The target is an EVE domain-containing protein from Rhodobacterales.

Target sequence: METKYWIGVVGAKHAVTGRTRGICAFSHGKEQAISKLAPGDRFAYYAPREGYRAGDAVQAFVATGTVGDGEPFEADFDGNPAWVRSATYELETRAPIRPLLEPLSFVTNPKNWGMAFRRSLFEISTDDFLLIETAMRDT

Starting binder sequence: EIEIDEEDLEEYGDGYYYLDYYDEEKKRLISFAFEKNDDGTYTLVEYVIFYEDSNKPVTIYPA

Predicted starting complex, target first:
């Protein structure tokens, strides 16, 4: 019932595919991951790099979206099957992580801050989501 | 004490090296953070346990 706010850790190219296709996927397209989200939930994609463990470093939030109506379904995602939900995308600018390390409450150790992003899908506070949105709008 | 395959380590831009282990039995992810030493060995800095049913991870520092 309550709207939830999520971080998805994906390659930047994944976010582009998702925005182009109007779908979202998390944790390499696993059904268990997408099933945690509900219609109306919101998410931000964080990209360590352009691709999965590949390509140039990005280290930024790269997109926000809202989960659409309907149930999860299987679709092709960049040539691989994935469990997805429909989604509408809002912001697409890149907000680097470094200025956000102190204010984001889910970053508990700013030295090895990469630890926070080892989970590929996790819930965050409304305030943290607003910080990310503000940073993306100011970019 | 533990042999680490360098191919499994991932860098995230913070200067640390990360390794994940997923425990299917207990439904938890354990993520390890290492510093790389000058001699090519790795020192564990911390590990964190992420539970599937909790948004509150448990951080453990080595002695």
């Amino acid at each position: 019932m309550e709207t939830k706010y999520w971080i998805g850790v994906v390659g930047a190219k994944h976010a582009v595919t998702g925005r182009t296709r109007g779908i979202c996927a998390f944790s390499h397209g696993k059904e268990q991951a997408i099933s945690k989200l509900a219609p109306g939930d919101r998410f931000a994609y964080y990209a360590p790099r352009e691709g999965y463990r590949a390509g140039d470093a990005v280290q930024a939030f790269v997109a926000t979206g809202t989960v659409g109506d309907g149930e999860p379904f299987e679709a092709d995602f960049d040539g691989n099957p994935a469990w997805v939900r429909s989604a509408t995308y809002e912001l697409e600018t890149r907000a680097p992580i470094r200025p956000l390390l102190e204010p984001l409450s889910f970053v508990t150790n700013p030295k090895n801050w990469g630890m926070a992003f080892r989970r590929s899908l996790f819930e965050i506070s409304t305030d943290d989501f607003l910080l990310i949105e503000t940073a993306m709008r100011d970019t | 004490e533990i042999e680490i395959d360098e191919e499994d380590l991932e860098e995230y831009g913070d200067g640390y090296y990360y390794l994940d282990y997923y425990d299917e039995e207990k439904k938890r992810l354990i993520s390890f953070a290492f510093e790389k030493n000058d001699d090519g060995t790795y020192t564990l800095v911390e590990y964190v346990i992420f539970y599937e049913d909790s948004n509150k991870p448990v951080t453990i520092y080595p002695a």

All structures and changes in binding described here are computed, and none has been confirmed by measurement.

The first step, E46L, gives a large loss of predicted affinity relative to the starting design. Glu46, on the binder's third strand, hydrogen-bonds to the target's Asn112. Leucine has no polar group with which to keep that bond, and the variant cannot be placed on the target with confidence, which suggests that the polar contact matters.

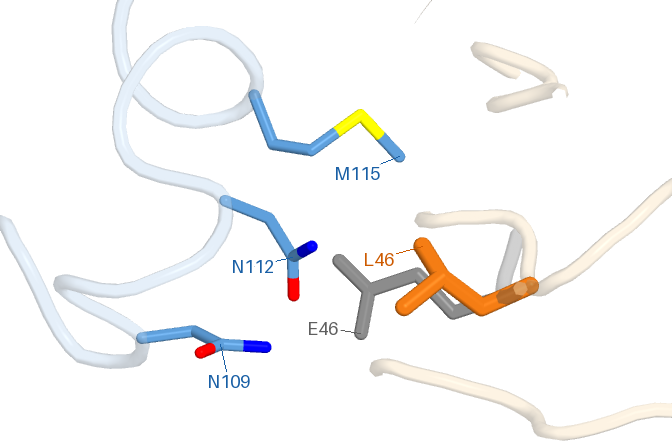
E46L beside target Asn109, Asn112 and Met115, with the old side chain in gray, the new one in orange and the target's residues in blue. The close-ups each come from a single predicted structure, whose polar contacts are dashed; some don't hold up in repeat predictions, and the text doesn't count them.

When A33K is modeled, the complex is strongly destabilized. Ala33, on the binder's second strand, only grazes the target's Asn112 and Met115. With lysine no reliable binding mode emerges, perhaps because a long, positive side chain is hard to fit against a surface already rich in lysine and arginine.

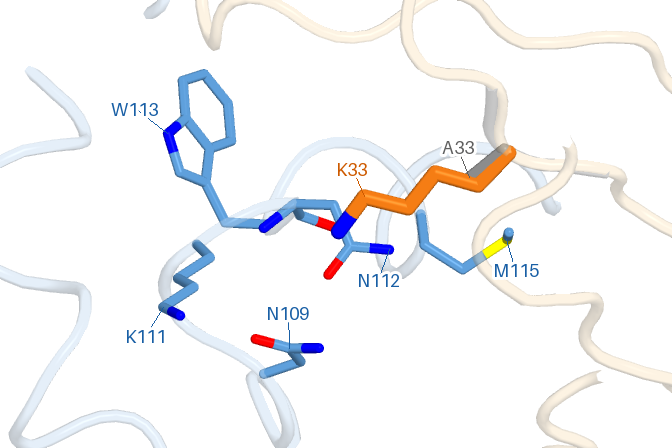
A33K, laid onto the earlier design's pose, near target Lys111, Asn112 and Met115.

For E46D, the model indicates severely impaired binding. Aspartate keeps the charge of the binder's Glu46 but is one methylene shorter, and the complex is no longer well defined. Charge alone therefore seems insufficient, and the hydrogen bond to target Asn112 may require the full reach of glutamate. The starting design remains the best design so far.

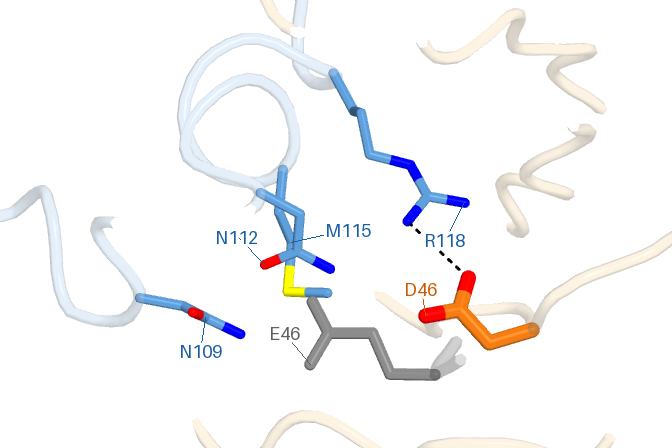
E46D with target Asn109, Asn112, Met115 and Arg118.

Variant Y12E brings a gain in predicted affinity. In a binder loop, Tyr12 lies against the target's Pro48, Gly114, Phe117 and Arg118 and hydrogen-bonds to the Phe117 backbone. Glutamate stays in touch with Gly114 and forms a salt bridge with Arg118. Nearby, binder Glu10 settles against that arginine, while binder Glu7 loses its backbone hydrogen bond to target Arg53. Either the new charge or the removal of the ring could explain the gain. Y12E is carried forward.

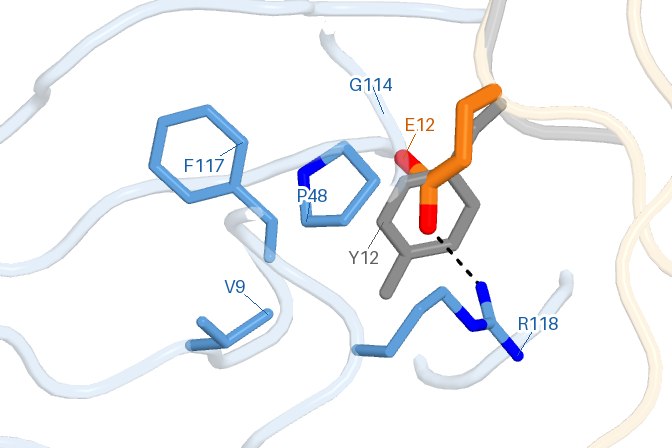
Y12E among target Pro48, Gly114, Phe117 and Arg118.

When L29I/I60V is added, the modeled complex is stabilized. Leu29, on the binder's second strand, rests against target Arg119, whereas Ile29 makes no lasting contact, and neither residue at position 60, on the fourth strand, engages the target steadily. The new contacts arise elsewhere: the backbone of binder Asp8 bonds to target Arg53, and binder Glu12 and Glu46 close up against target Arg118 and Met115, respectively. The benefit may come from a subtle reseating of the binder, and cannot be assigned to either mutation. Both join Y12E in the best design so far.

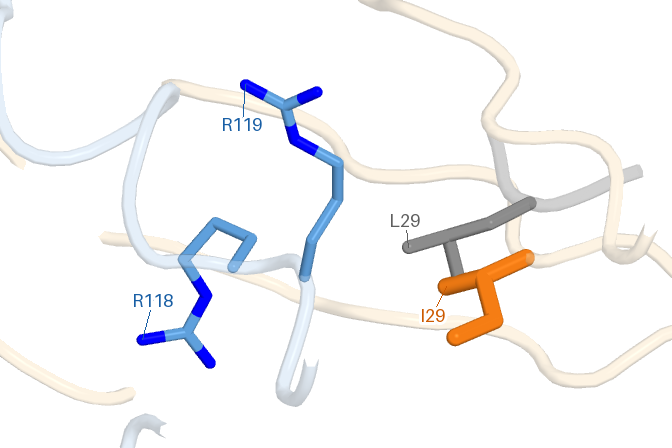
L29I near target Arg118 and Arg119.

The model reports impaired binding for E52H. From a binder loop, Glu52 lies against target Gln32 and hydrogen-bonds to it, while its backbone bonds to target Lys36. Histidine retains only the backbone bond. The binder also loses the backbone bonds from Asp8 to target Arg53 and from Asn55 to target Arg119, along with the contact between its Glu46 and target Met115. The Gln32 interaction may thus help to steady the wider interface, and Glu52 is kept.

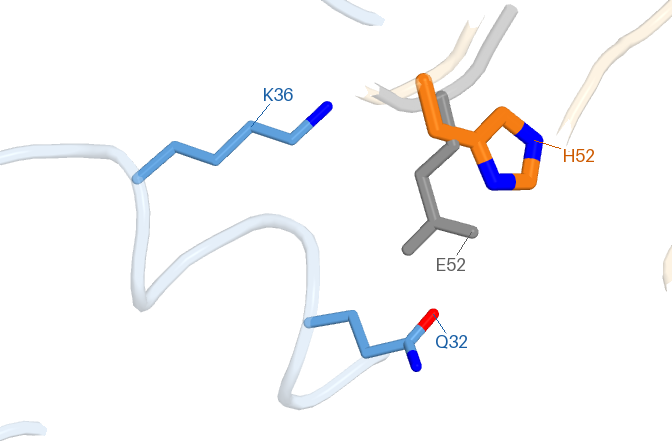
E52H with target Gln32 and Lys36.

Variant E12A leaves predicted affinity about level with the best design so far. Alanine gives up the salt bridge to target Arg118 and merely brushes the target's Gln59, Trp113 and Gly114, and binder Glu10 no longer leans on Arg118. Since these losses cost so little, the earlier gain from Y12E probably owes more to removing tyrosine than to adding a charge. Glu12 stays in place.

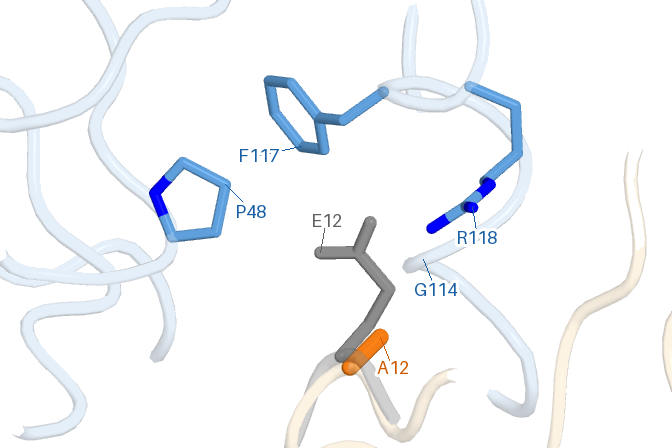
E12A beside target Pro48, Gly114, Phe117 and Arg118.

When L9I/N55D is modeled, the complex is greatly destabilized. Both positions lie in binder loops. Asn55 rests against target Glu123 and hydrogen-bonds to its backbone; aspartate loses these contacts and puts a negative charge close to that acid, although its own backbone still bonds to target Arg119. Ile9 gains a backbone bond to target Arg53, which Leu9 scarcely reaches. Charge repulsion is a plausible cause of the loss, but the two mutations are not separated, and neither is retained.

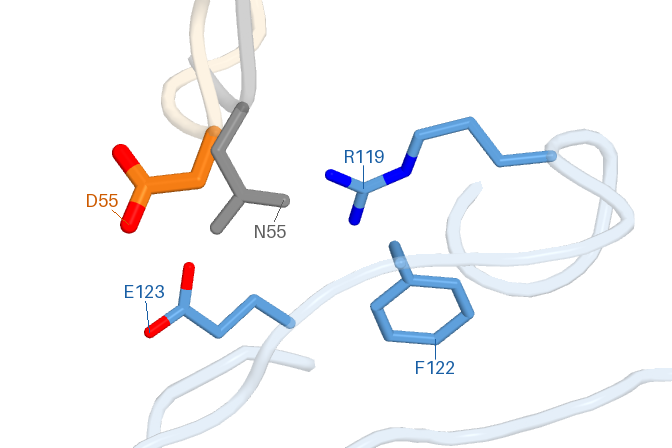
N55D near target Arg119, Phe122 and Glu123.

For Y18F/A33T, the model returns sharply impaired binding. Tyr18, on the binder's first strand, hydrogen-bonds to the target backbone at Asn112, Gly114 and Met115, and its ring lies against Gly114, Met115 and Arg118. Phenylalanine lacks the hydroxyl needed for those bonds, while threonine adds a branched side chain where binder Ala33 skims the same stretch. Either change could be responsible, and the variant yields no dependable structure of the complex. The pair is discarded.

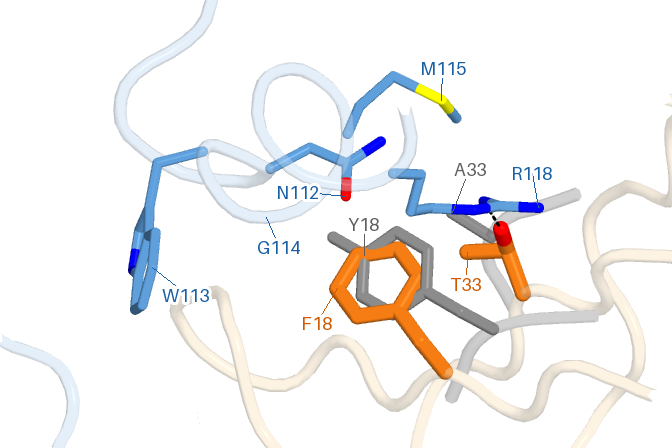
Y18F/A33T with target Asn112, Trp113, Gly114, Met115 and Arg118.

Variant E12Q shows roughly unchanged predicted affinity. Glutamine occupies the same place against the target's Gly114 and Arg118, with a hydrogen bond to the arginine replacing the salt bridge. Elsewhere, binder Glu52 loses its hold on target Gln32, so that contact alone is unlikely to explain the E52H result. A negative charge at binder position 12 again appears optional, and the best design so far is unchanged.

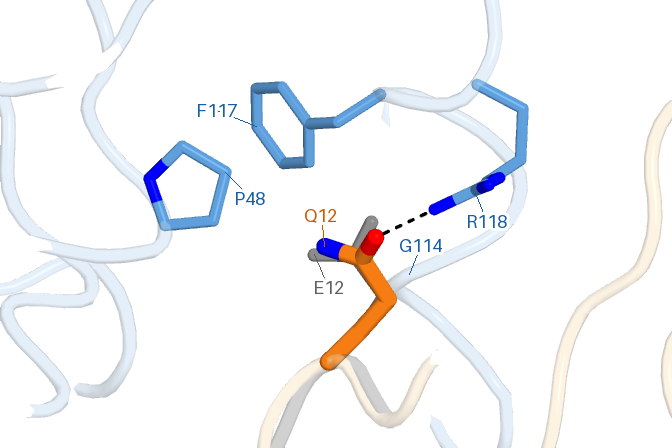
E12Q among target Pro48, Gly114, Phe117 and Arg118.

When the reversion E12Y is modeled, the complex is strongly destabilized. Tyrosine spreads over the target's Pro48, Trp113, Gly114 and Phe117 and regains its bond to the Phe117 backbone, but it does not engage target Arg118, and binder Glu10 stops resting against that residue. Alanine also lacks those Arg118 contacts at little cost, so the ring itself seems to be the problem, possibly because its bulk displaces the loop. Glu12 is retained.

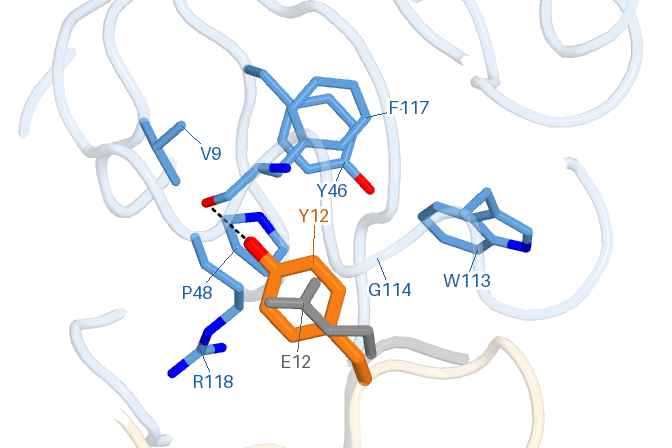
E12Y with target Pro48, Trp113, Gly114, Phe117 and Arg118.

The model predicts much poorer binding for D14N. In the binder loop, Asp14 nestles against the target's Asn112 and Trp113 and hydrogen-bonds to the backbone of Trp113 and Gly114. Asparagine still touches Trp113 but loses those bonds. Its neighbors shift too: binder Glu12 moves from target Gly114 toward Trp113, and binder Gly13 loses its backbone bond to target Arg98. A carboxylate accepts hydrogen bonds through both oxygens, which probably suits these backbone NH groups better than an amide does. Asp14 stays.

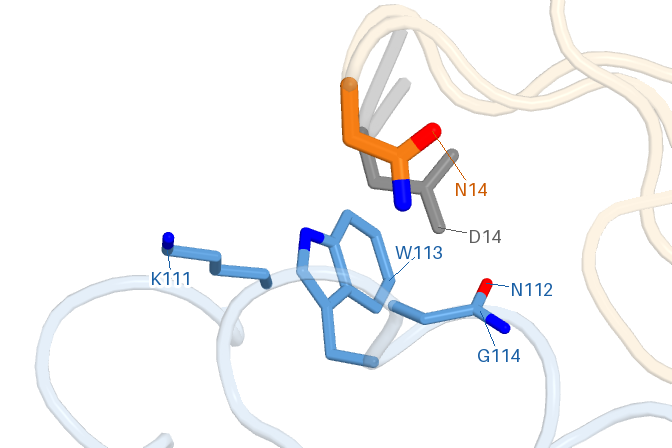
D14N beside target Lys111, Asn112, Trp113 and Gly114.

Variant A33Q/F50W incurs a large loss of predicted affinity. Binder Gln33 gains a hydrogen bond to target Asn112. On the binder's third strand, Trp50 preserves the contacts of Phe50 with target Met115 and Arg119 and adds a bond to the Met115 backbone. Farther away, binder Glu10 exchanges its salt bridge to target Arg53 for one to Arg49. The local contacts do not explain the loss, though the added bulk of one or both residues may shift the binder. Neither is adopted.

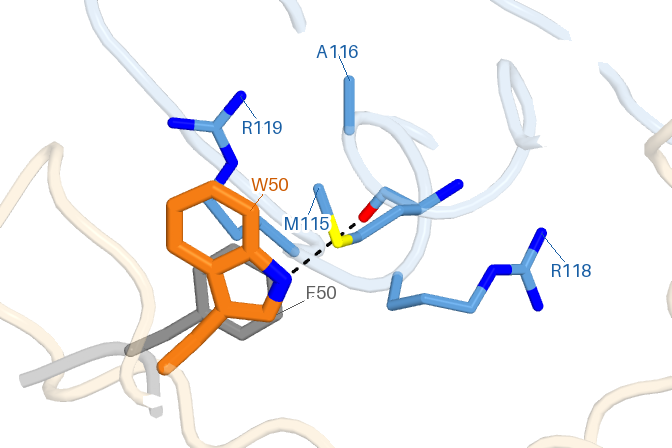
F50W near target Met115, Ala116, Arg118 and Arg119.

When E12L/E46L is modeled, the complex is severely destabilized. The leucines can supply neither the salt bridge from binder Glu12 to target Arg118 nor the hydrogen bond from binder Glu46 to target Asn112, and the binder's placement becomes uncertain. Because E46L alone is very damaging in the starting design, this step says little about leucine at position 12. Both glutamates are kept.

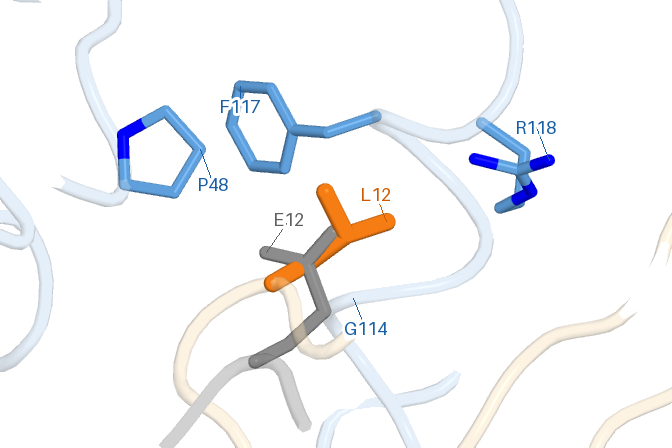
E12L with target Pro48, Gly114, Phe117 and Arg118.

For E10F/Y16L, the model indicates greatly impaired binding. Among the binder's loop residues, Glu10 forms salt bridges with the target's Arg53 and Arg118, and Tyr16 lies along the target's Lys111 and Asn112. The mutations put a nonpolar ring beside the arginines and replace a flat aromatic surface with a smaller, branched one. No trustworthy arrangement of the complex results, and their separate effects are unknown. Both are set aside.

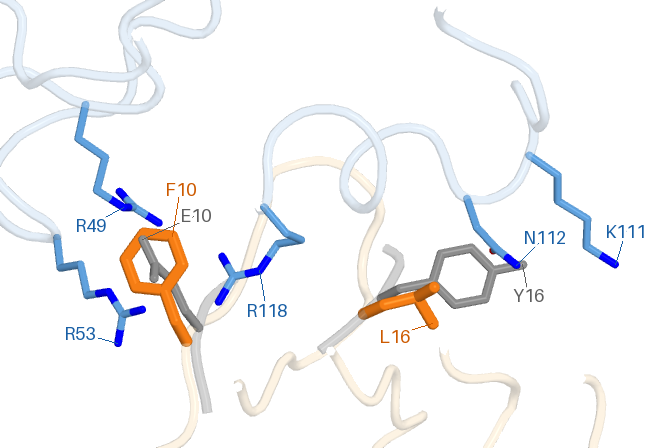
E10F/Y16L among target Arg49, Arg53, Lys111, Asn112 and Arg118.

Variant V45L produces a steep fall in predicted affinity. Val45, on the binder's third strand, has no persistent contact with the target, whereas leucine reaches target Asn112. At the same time, binder Glu10, Glu46 and Glu52 lose their close fit against target Arg118, Met115 and Gln32, respectively. Leucine may crowd Asn112, or may support the strand less well than the beta-branched valine, which is retained.

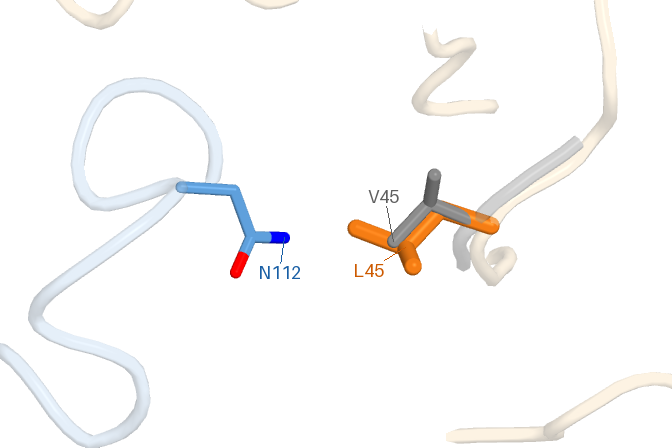
V45L beside target Asn112.

When E10S is modeled, the stability of the complex is essentially unaffected. Serine forgoes the salt bridges of binder Glu10 to the target's Arg53 and Arg118, but hydrogen-bonds to Arg118. A small polar side chain thus appears sufficient here. With no clear gain, Glu10 remains in the best design so far.

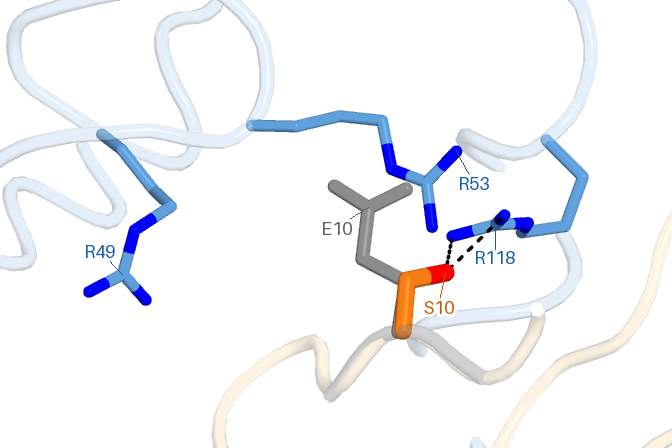
E10S with target Arg49, Arg53 and Arg118.

The model reports severely weakened binding for D14Q. Glutamine both removes the charge of binder Asp14 and lengthens the side chain, and no convincing binding mode is found. Together with D14N, this suggests that the target backbone at Trp113 and Gly114 is best met by a carboxylate. The mutation is not carried forward.

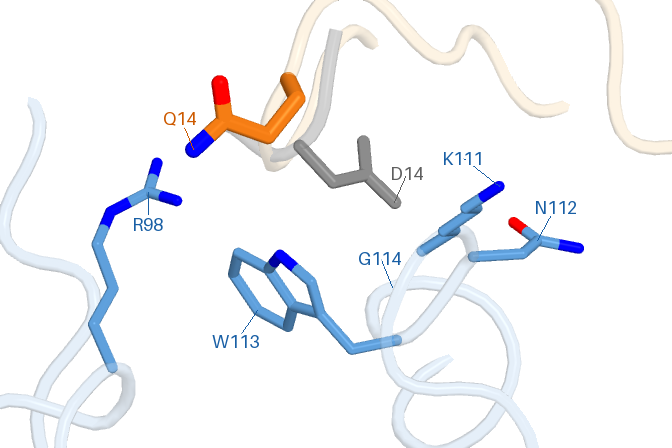
D14Q near target Arg98, Asn112, Trp113 and Gly114.

Variant E10H gives a large loss of predicted affinity. Histidine cannot reproduce the salt bridges from binder Glu10 to the target's Arg53 and Arg118, and the complex is poorly defined. Since serine manages without those bridges, the likelier difficulty is fitting a rigid ring beside the arginines. Glu10 is kept.

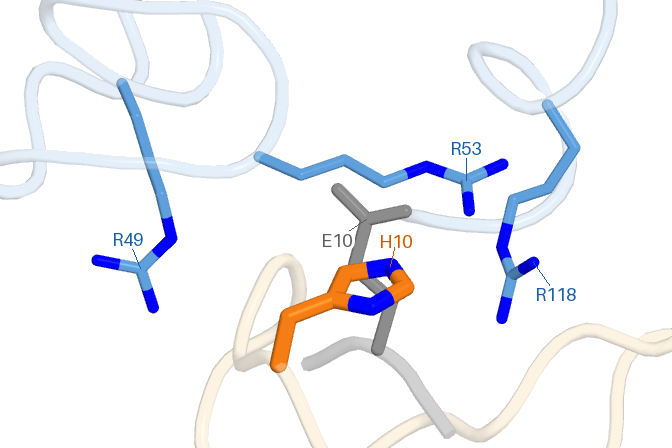
E10H beside target Arg49, Arg53 and Arg118.

The best design overall carries Y12E/L29I/I60V. It is predicted to bind far better than the starting design, and its interface is modeled with confidence.

Final binder sequence: EIEIDEEDLEEEGDGYYYLDYYDEEKKRIISFAFEKNDDGTYTLVEYVIFYEDSNKPVTVYPA

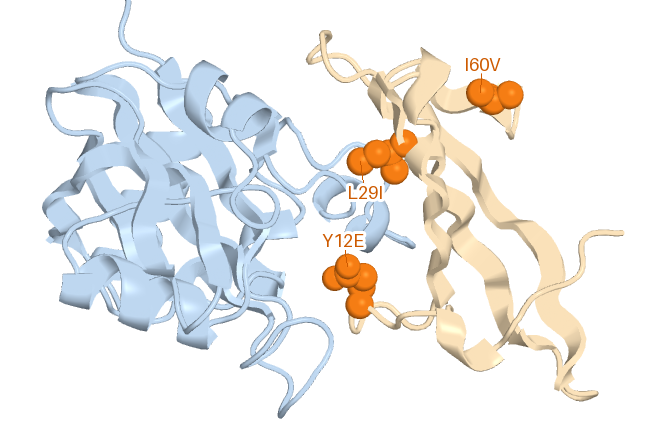
The whole final complex, with the target in pale blue, the binder in pale orange and the side chains that differ from the start as orange spheres.

The predictions favor a binder that meets the target's segment from Asn112 to Arg119 with precisely placed polar groups. The clearest preferences are for aspartate at binder position 14, facing the backbone of target Trp113 and Gly114, and for glutamate at position 46, reaching target Asn112; even conservative replacements fare badly at both. Binder Tyr18 bonds to the same stretch of backbone, Tyr16 lies along target Lys111 and Asn112, Asp20 pairs with target Arg118, and Ser31, Val48 and Phe50 surround target Met115, although none of these is tested on its own.

Near target Arg118, shape appears to matter more than charge at the two binder loop positions examined. Position 10 accepts glutamate or serine and position 12 accepts glutamate, glutamine or alanine, whereas histidine at 10 and tyrosine at 12 are strongly disfavored. The predictions also favor keeping the binder's Ala33 and Val45 small, retaining Glu52 and Asn55 at the edge of the site, and taking Ile29 and Val60 as a pair. They argue against added bulk near target Asn112 and, more tentatively, against a negative charge beside target Glu123.